Side-chain chemistry in a nanobody designed against a DUF504 domain protein

A protein surface that mixes oily side chains with charged ones poses a double problem. A binder must cover the nonpolar parts closely while supplying a partner for each charge or backbone group it takes away from water. The target here, a DUF504 domain-containing protein from Thermoprotei, has such a mixed surface, and the binder was a nanobody of 125 residues. Every structure and every effect on binding described below was predicted by computation, and none was measured.

Target sequence: MTRKTILGILKEIRYSQVKNKYRIYIKDRMISQGVKVISGEEIAGITQLDQILLVDGTIIPVHRVLRIEADGKVLIDRSTSPGRR

Starting nanobody: EVQLVESGGGLVQPGGSLRLSCAASGVIYGVYLMGWFRQAPGKGREFVATHLRENGGGRTNYADSVKGRFTISRDNAGNSVYLQMNSLRAEDTAVYYCLFVGPSPSNPEKAVVYWGQGTQVTVSS

Predicted structure:
């Protein structure tokens, strides 16, 4: 696997034995320009519409994900990329 | 088609207790998340409690507003979920919905969310 996608990383997190090493940065519509950070332990699955299901039943569209880290290492970061080509 | 059926709602005085039950009308294989949500008039649907199946047991999560008063549980057969609601308050008045989550039969890597139709809980003097 030479290319990572947000969905691909979320699948890795779901099956990981070290979910607490992951941090997912989400655009929070309740906070202007705000970012909510969730732990990989909060992910319960991916719906058939490719939405993130959290353990508290919250469903988040994947396009709200700005950045994912593992152990402080950035796996993907869309918040600064002009690569919406 | 499988339906989730809630029961146990009703009218109760403040400080009282109710126990909600939810069961699937058929078999849903691989259910790994069960939960309860509620919706008060004029508000959005609010998380109440979930139970996530994990190796070695399960993990429960509660909304801050219900911690210490509500307890989620499931039967060992895995097709029913319960919500014990103690020390009820007027602000707990809402329609309560159960939720089951399991793998999609056509794509086991994806989740399917099943919602119940709701049961009314009214806390009033």
């Amino acid at each position: 696997m030479t290319r990572k996608t947000i969905l691909g990383i979320l699948k890795e997190i779901r099956y990981s034995q070290v979910k607490n090493k992951y941090r997912i940065y989400i655009k929070d519509r309740m906070i202007s320009q705000g970012v909510k950070v969730i732990s990989g332990e909060e992910i319960a699955g991916i719906t058939q519409l490719d939405q993130i299901l959290l353990v508290d039943g919250t469903i988040i569209p994947v396009h709200r994900v700005l950045r994912i880290e593992a152990d402080g290492k950035v796996l993907i970061d869309r918040s600064t990329s002009p690569g919406r080509r | 088609e499988v339906q989730l059926v809630e029961s146990g709602g009703g009218l109760v005085q403040p400080g009282g207790s109710l126990r909600l039950s939810c069961a699937a009308s058929g078999v849903i294989y691989g259910v790994y998340l069960m939960g309860w949500f509620r919706q008060a008039p004029g508000k959005g649907r609010e998380f109440v409690a979930t139970h996530l199946r994990e190796n070695g047991g399960g993990r429960t999560n509660y909304a801050d507003s219900v911690k210490g008063r509500f307890t989620i549980s499931r039967d060992n057969a895995g097709n029913s979920v319960y919500l014990q609601m103690n020390s009820l308050r007027a602000e707990d008045t809402a329609v309560y919905y159960c939720l089951f989550v399991g793998p999609s039969p056509s794509n086991p890597e994806k989740a399917v969310v099943y919602w119940g139709q709701g049961t009314q809980v009214t806390v009033s003097s």

Residues are numbered sequentially along each chain, without an antibody numbering scheme. All edits were in the nanobody's binding loops, CDR1, CDR2 and CDR3, and each mutant was built on and compared with the working design, the best found so far. At first this was the starting nanobody, which had no reliable placement on the target and so no contacts that could be assigned.

The first mutant, Val101Leu, lengthened an aliphatic side chain in CDR3. The result was a predicted loss. Its placement remained uncertain, so no contact could explain the change.

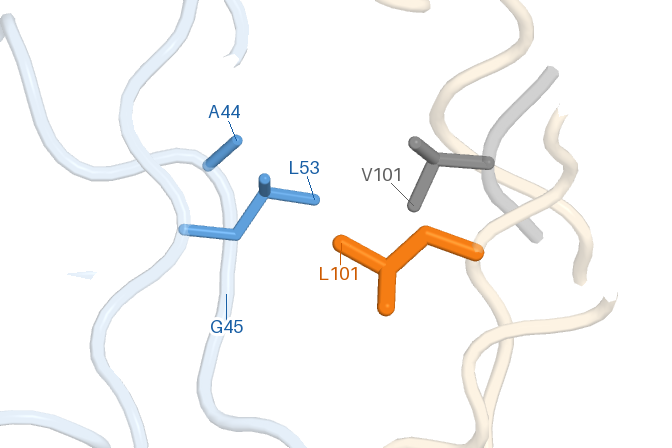
Val101Leu with the target's Ala44, Gly45 and Leu53; in the close-ups the old side chain is gray, the new one orange and the target's residues blue. Throughout, dashed lines are the polar contacts of just the one model drawn; the text goes by what most predictions agree on, which may be fewer bonds.

Ser104Gly removed a small hydroxyl-bearing side chain from CDR3. The modelled interaction got weaker, again without a dependable pose. Glycine may have loosened the loop, although that is only an inference.

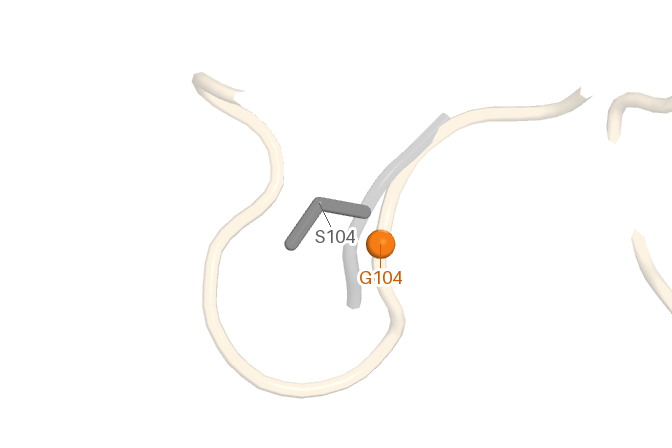
Ser104Gly, with the old binder overlaid on the new pose and no target residue near enough to draw.

Arg59Asp exchanged a long, positive CDR2 side chain for a short, negative one. A loss was predicted. With no settled orientation, the effects of charge and reach could not be separated.

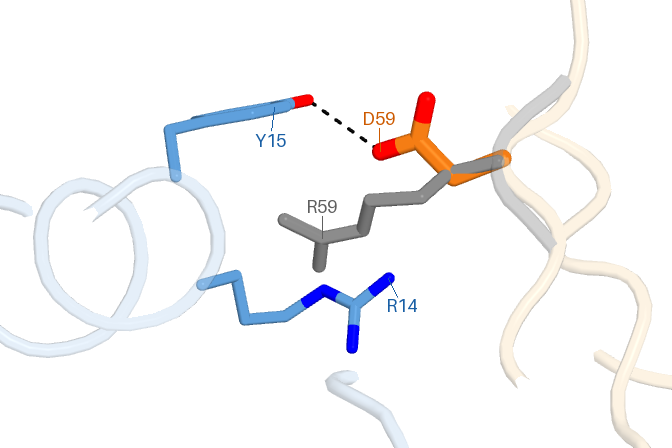
Arg59Asp with the target's Arg14 and Tyr15, the old binder overlaid on the new pose.

Leu33Lys/Leu52Ile/Arg59Phe put a charge into CDR1, while in CDR2 it reshaped a leucine and replaced a charge with an aromatic ring. This combination weakened the modelled interaction and left the placement unresolved, so no single edit could be blamed.

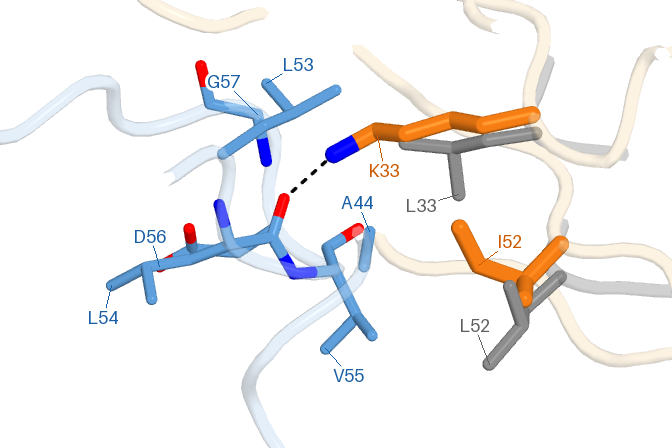
Leu33Lys and Leu52Ile with the target's Ala44 and Leu53 through Gly57.

Ser104Ala/Lys110Tyr/Ala111Leu made CDR3 more hydrophobic, removing the serine hydroxyl and the lysine charge. It brought a predicted loss. The added nonpolar surface did not give the nanobody a definite site.

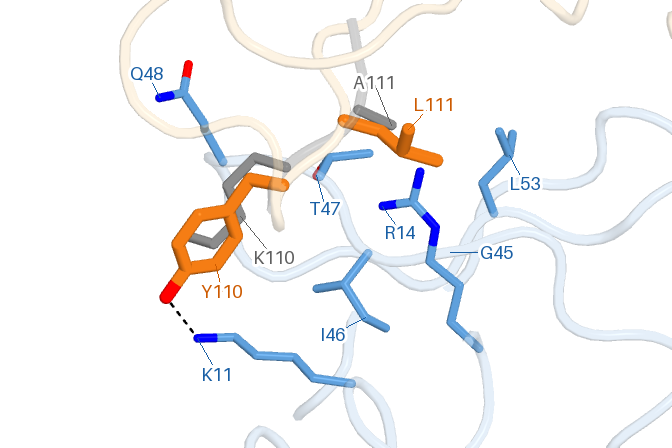
Lys110Tyr and Ala111Leu with the target's Lys11, Arg14, Gly45 through Gln48 and Leu53.

Thr50Asn replaced a CDR2 hydroxyl, which had no assigned partner, with an amide. The modelled interaction stayed about the same, and the edit was not kept. Asn50 did form a hydrogen bond to the backbone of the target's Val55, suggesting that a small polar group could find a partner there.

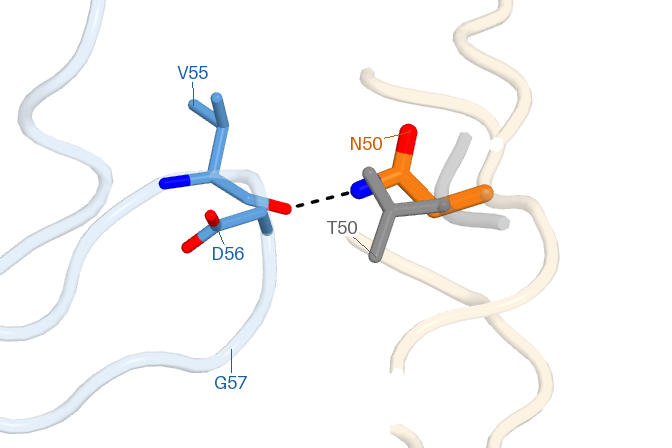
Thr50Asn with the target's Val55, Asp56 and Gly57.

Tyr32Trp/Leu33Met/Arg59Tyr enlarged an aromatic ring and unbranched a leucine in CDR1, and placed a tyrosine in CDR2. The prediction was a loss. No trustworthy pose emerged to show which edit mattered.

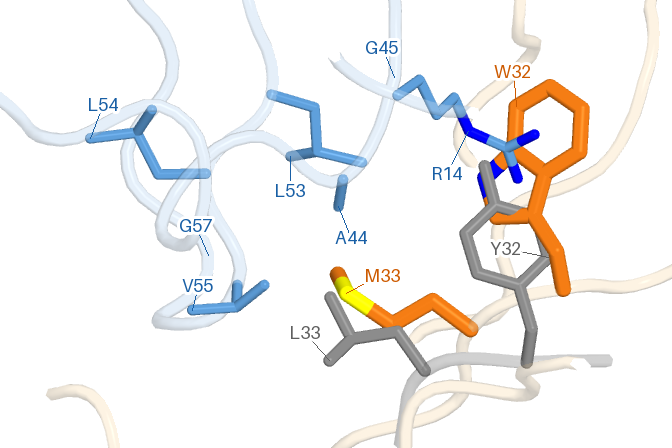
Tyr32Trp and Leu33Met with the target's Arg14, Ala44, Gly45 and Leu53 through Val55.

Leu33Tyr/Thr50Ile/Ser104Ile added bulk to all three loops, replacing the small hydroxyl side chains at 50 and 104 with hydrocarbon. The modelled interaction became weaker. The orientation was still undecided, leaving the cause open.

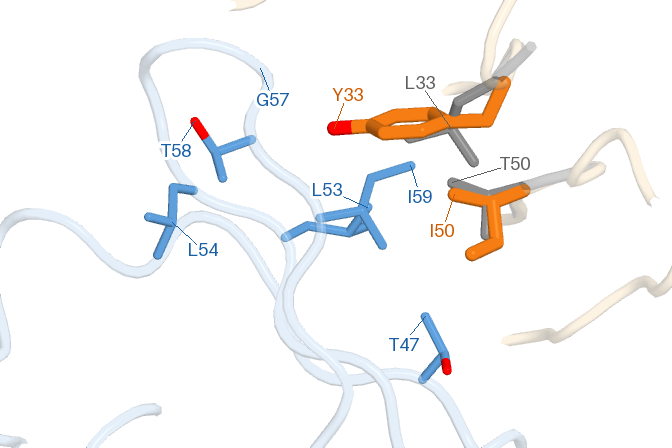
Leu33Tyr and Thr50Ile with the target's Thr47, Leu53, Leu54 and Gly57 through Ile59, the old binder overlaid on the new pose.

Leu33Val/Pro108Gln/Lys110Asp shortened the CDR1 leucine, and in CDR3 removed a proline and reversed a charge. A predicted loss followed, with no reliable contacts to interpret. The starting sequence remained the working design.

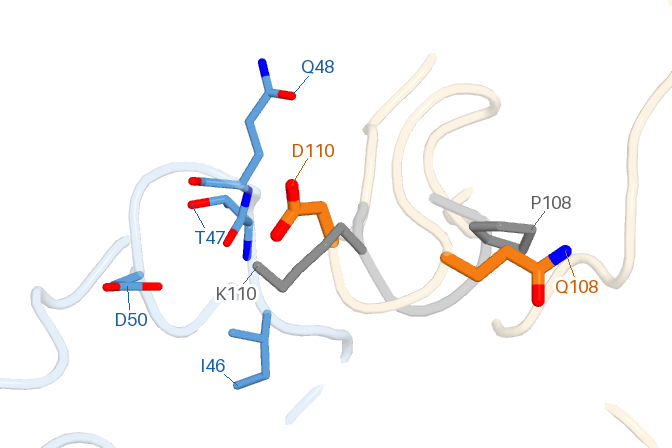
Lys110Asp and Pro108Gln with the target's Ile46, Thr47, Gln48 and Asp50.

Leu33Met/Pro108Glu/Glu109Asp combined a flexible nonpolar residue in CDR1 with adjacent acids in CDR3, at positions that had no assigned contacts. This mutant gave a predicted gain and became the working design. It also had a defined pose. Met33 lay against the target's Ala44, Leu53 and Val55, while Glu108 only grazed the target's Tyr15. Asp109 rested against the target's Lys11, formed a salt bridge with it and hydrogen-bonded to Tyr15.

The chemistry was plausible: methionine can bend to fit a nonpolar patch, and a carboxylate complements both an ammonium group and a phenolic hydroxyl. The edits shared the credit, however, and Met33 had already appeared in a mutant with a predicted loss.

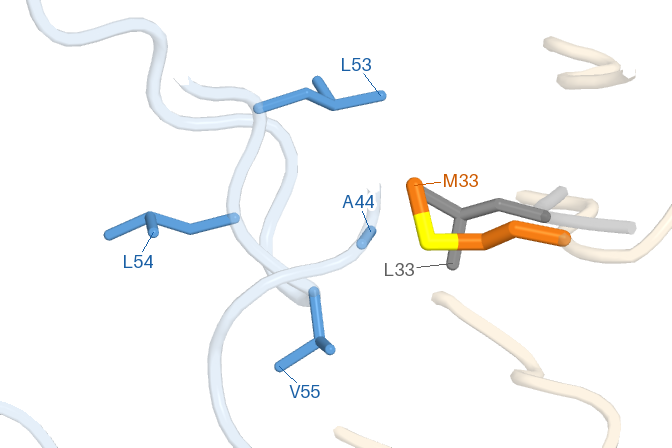
Leu33Met with the target's Ala44, Leu53, Leu54 and Val55.

Leu52Trp enlarged a CDR2 residue that made only glancing contact with the target's Val55. The predicted loss was large, and the pose was no longer reliable. The indole ring probably needed more room than was available, either against the target or within the loop. A light contact need not mean that there is space to fill.

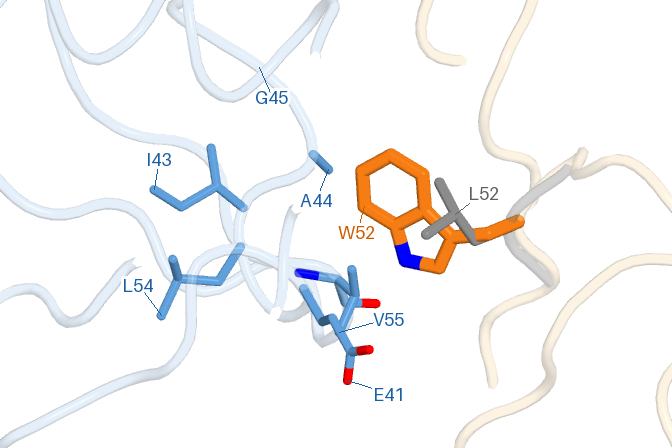
Leu52Trp overlaid on the earlier pose, with the target's Glu41, Ile43 through Gly45, Leu54 and Val55.

Val101Ile/Ser104Asp/Lys110Ile altered three contact residues in CDR3. Val101 had leaned on the target's Leu53, and Ser104 had touched and hydrogen-bonded to the target's Gln48. Lys110 had run along the target's Ile46, Thr47 and Gln48 and formed a salt bridge with its Asp50. The modelled interaction got much weaker, and the defined placement disappeared. Isoleucine cannot make that salt bridge, and the new aspartate may have been unwelcome near the target's Asp50, but neither effect was isolated.

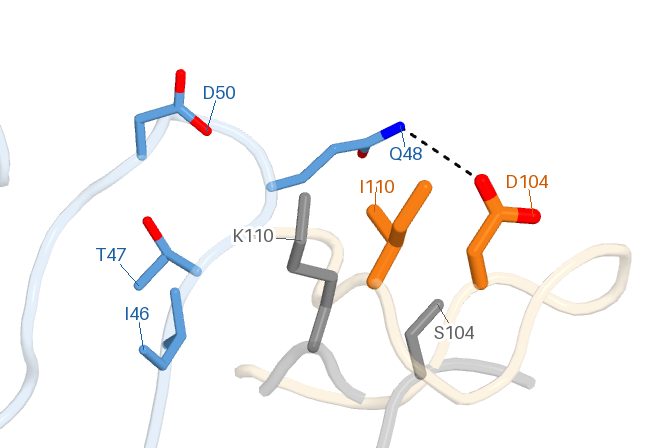
Lys110Ile and Ser104Asp with the target's Ile46, Thr47, Gln48 and Asp50.

Gly58Ser/Lys110Arg/Ala111Leu changed a CDR2 glycine with no persistent target contact, the lysine paired with the target's Asp50, and a CDR3 alanine whose backbone hydrogen-bonded to the backbone of the target's Ile46 and Gln48. The modelled interaction grew stronger, and all three edits were carried forward. Ser58 made no lasting contact, and Arg110 kept the lysine's packing and salt bridge. Leu111 preserved the backbone pairing while adding side-chain contact with the target's Arg14 and Gly45. Elsewhere, the nanobody's Arg59 lost its salt bridge to the target's Glu41.

Leucine may have filled space left open beside the target's glycine, although the gain belonged to the whole set. The same leucine edit had been part of an earlier predicted loss, in a different background and with tyrosine at 110.

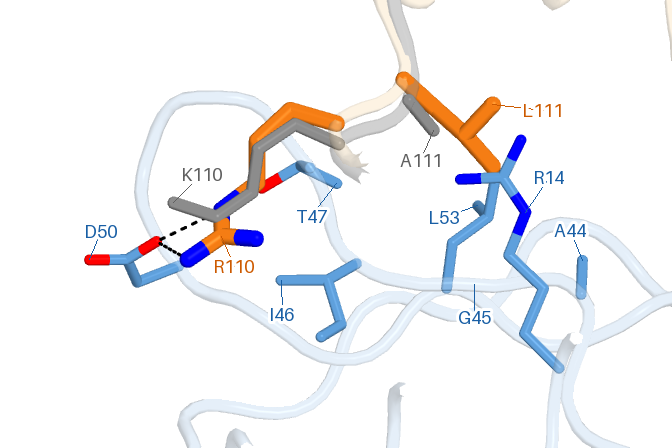
Lys110Arg and Ala111Leu with the target's Arg14, Ala44 through Thr47, Asp50 and Leu53.

In Arg59His/Glu108Gln/Arg110Tyr, three charged residues were replaced. Arg59 had hydrogen-bonded to the backbone of the target's Glu41, Glu108 had brushed the target's Arg14 and Tyr15, and Arg110 had followed the target strand and paired with Asp50. A large loss was predicted, and the mutant could not be placed with confidence. Histidine lacks arginine's reach and tyrosine lacks its charge, so either could have contributed, as could neutralizing position 108.

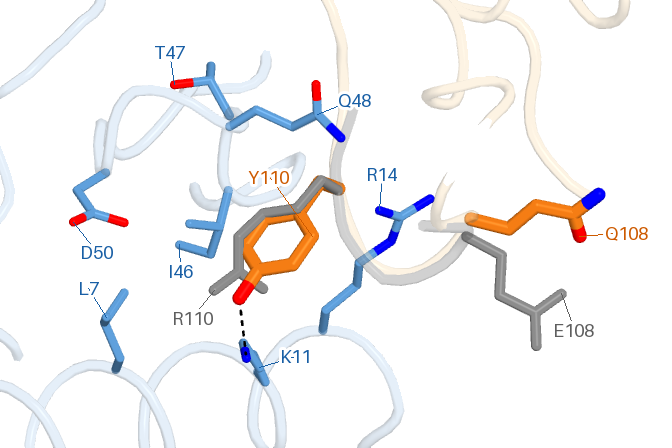
Arg110Tyr and Glu108Gln with the target's Leu7, Lys11, Arg14, Ile46 through Gln48 and Asp50.

Gly102Val added a branched side chain at a CDR3 position with no sustained target contact. This single edit produced a predicted gain and joined the working design. Val102 made no sustained contact either, so the interface did not explain the result. Valine allows fewer backbone conformations than glycine and may have helped hold the loop in a suitable shape.

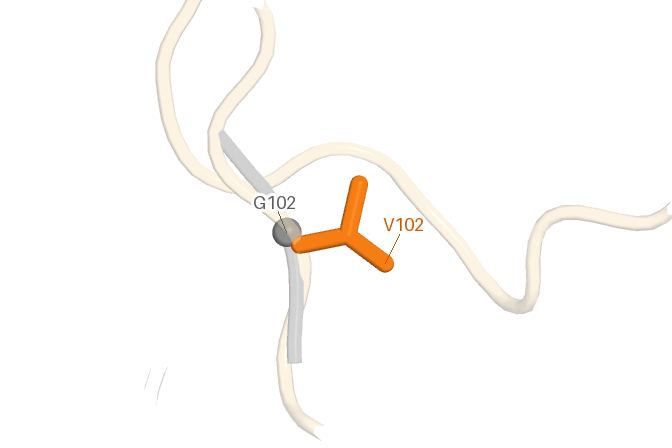
Gly102Val, with no target residue near enough to draw.

Ser106Gly/Glu108Ser/Leu111Val trimmed three CDR3 side chains. Ser106 had lightly touched the target's Gln48, and the backbone of Glu108 now hydrogen-bonded to the target's Arg14. Leu111 had covered the target's Arg14, Gly45 and Ile46, with backbone bonds to Ile46 and Gln48. The modelled interaction weakened. Gly106 had no steady contact, Ser108 merely skimmed the target's Arg14 and Tyr15, and Val111 kept only the packing on Gly45 and the backbone bond to Ile46.

The changes spread to unedited residues. The nanobody's Tyr32 lost its hydrogen bond to the backbone of the target's Ala44, and Asp109 lost its bond to the target's Tyr15. Arg110 gained a bond to the backbone of the target's Thr47 but no longer lay against Gln48. The trimmed loop apparently sat less snugly as a whole.

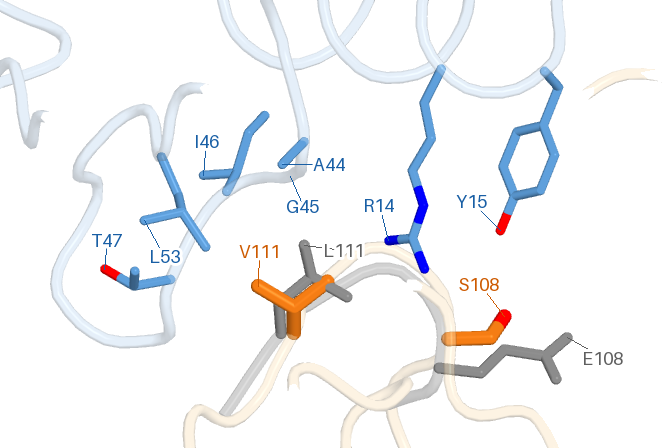
Leu111Val and Glu108Ser with the target's Arg14, Tyr15, Ala44 through Thr47 and Leu53.

Thr50Leu replaced the CDR2 threonine that hydrogen-bonded to the backbone of the target's Val55. The outcome was a large predicted loss. Leu50 touched Val55 but could not make the hydrogen bond, and probably left a polar backbone group covered without a partner. Its extra bulk may also have mattered. The earlier mutants fitted this reading, since asparagine supplied the bond with little predicted change, whereas isoleucine was part of a predicted loss.

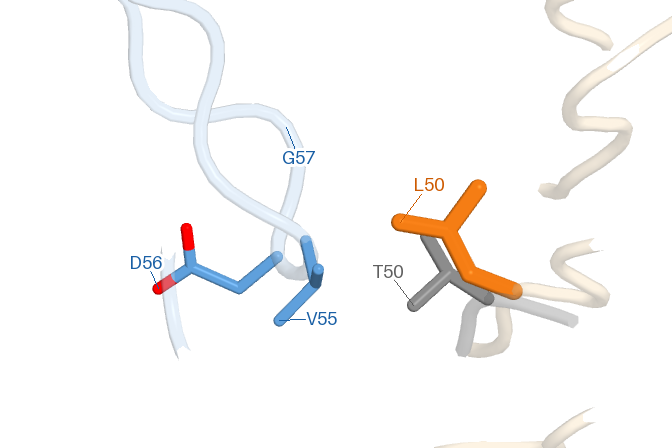
Thr50Leu with the target's Val55, Asp56 and Gly57.

Asp109Glu restored the original, longer acid at the CDR3 position that bridged to the target's Lys11 and hydrogen-bonded to its Tyr15. The modelled interaction got weaker. Glu109 retained the packing and salt bridge with Lys11 but lost the bond to Tyr15. Because the charge was unchanged, the likely cause was geometry: the shorter aspartate held its carboxylate where it could serve both partners. This also suggested that Glu109Asp had contributed to the earlier predicted gain.

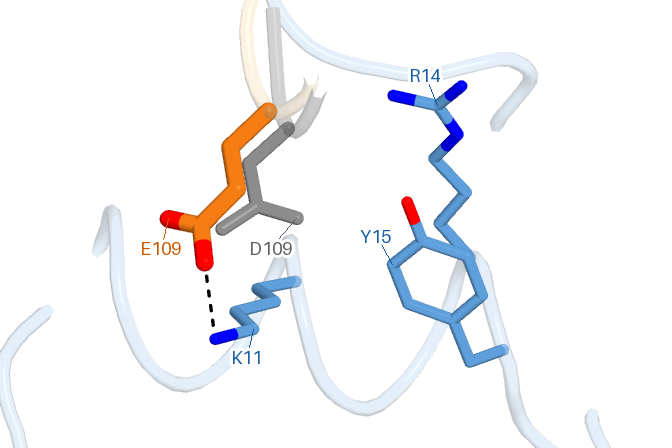
Asp109Glu with the target's Lys11, Arg14 and Tyr15.

Arg59Ile/Ser104Gly/Leu111Lys replaced the residues that hydrogen-bonded to the target's Glu41 backbone and to its Gln48, along with the leucine resting on its Arg14, Gly45 and Ile46. The modelled interaction became far weaker, and no dependable pose remained. Isoleucine and glycine have no side-chain hydrogen-bonding groups, and lysine would have brought a positive charge close to the target's Arg14. Any of these changes could have been costly.

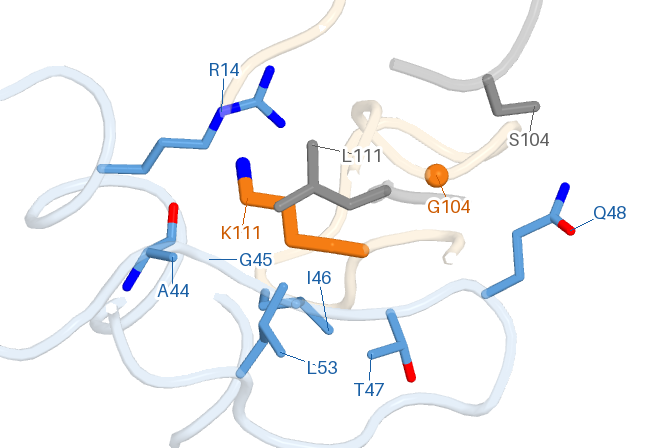
Leu111Lys and Ser104Gly overlaid on the earlier pose, with the target's Arg14, Ala44 through Gln48 and Leu53.

The best design overall was the one completed by Gly102Val, which differed from the start by Leu33Met/Gly58Ser/Gly102Val/Pro108Glu/Glu109Asp/Lys110Arg/Ala111Leu. It represented a large predicted gain over the starting nanobody, although confidence in its modelled interface was only moderate.

Final nanobody: EVQLVESGGGLVQPGGSLRLSCAASGVIYGVYMMGWFRQAPGKGREFVATHLRENGGSRTNYADSVKGRFTISRDNAGNSVYLQMNSLRAEDTAVYYCLFVVPSPSNEDRLVVYWGQGTQVTVSS

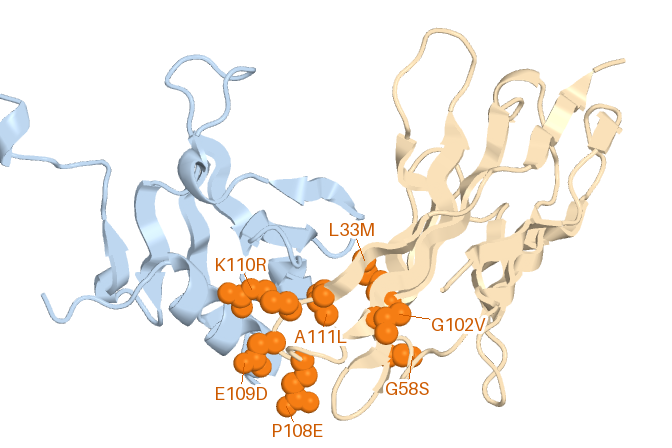
The final complex, with the target in pale blue, the nanobody in pale orange and the side chains that differ from the start as orange spheres.

For this target, the predictions favored a CDR3 that paired backbone to backbone with the strand at the target's Ile46 and Gln48. Along that loop they favored a short acid at 109 for the target's Lys11 and Tyr15, a long positive side chain at 110 for its Asp50, and leucine at 111 against its Arg14, Gly45 and Ile46. Ser104 and Val112 met the target's Gln48, the backbone of Glu108 bonded to its Arg14, and valine was preferred to glycine at 102 without direct contact.

The target's nonpolar Ala44, Leu53 and Val55 suited moderate hydrophobic side chains, with Met33 across the patch and Val101 on Leu53. Nearby target backbone called for polar partners: Tyr32 for Ala44, Thr50 for Val55 and Arg59 for Glu41. The framework's Phe37 and Phe47, never edited, covered the target's Asp56, with Phe37 also reaching Gly57.

The clearest things to avoid, shown by single edits, were leucine in place of the polar residue at 50, tryptophan at 52 and a longer acid at 109. With less certainty, because the evidence came from combined edits or uncertain poses, the predictions also argued against replacing Arg59, Val101 or Ser104, removing the positive charge at 110, and putting a smaller or positively charged residue in place of Leu111.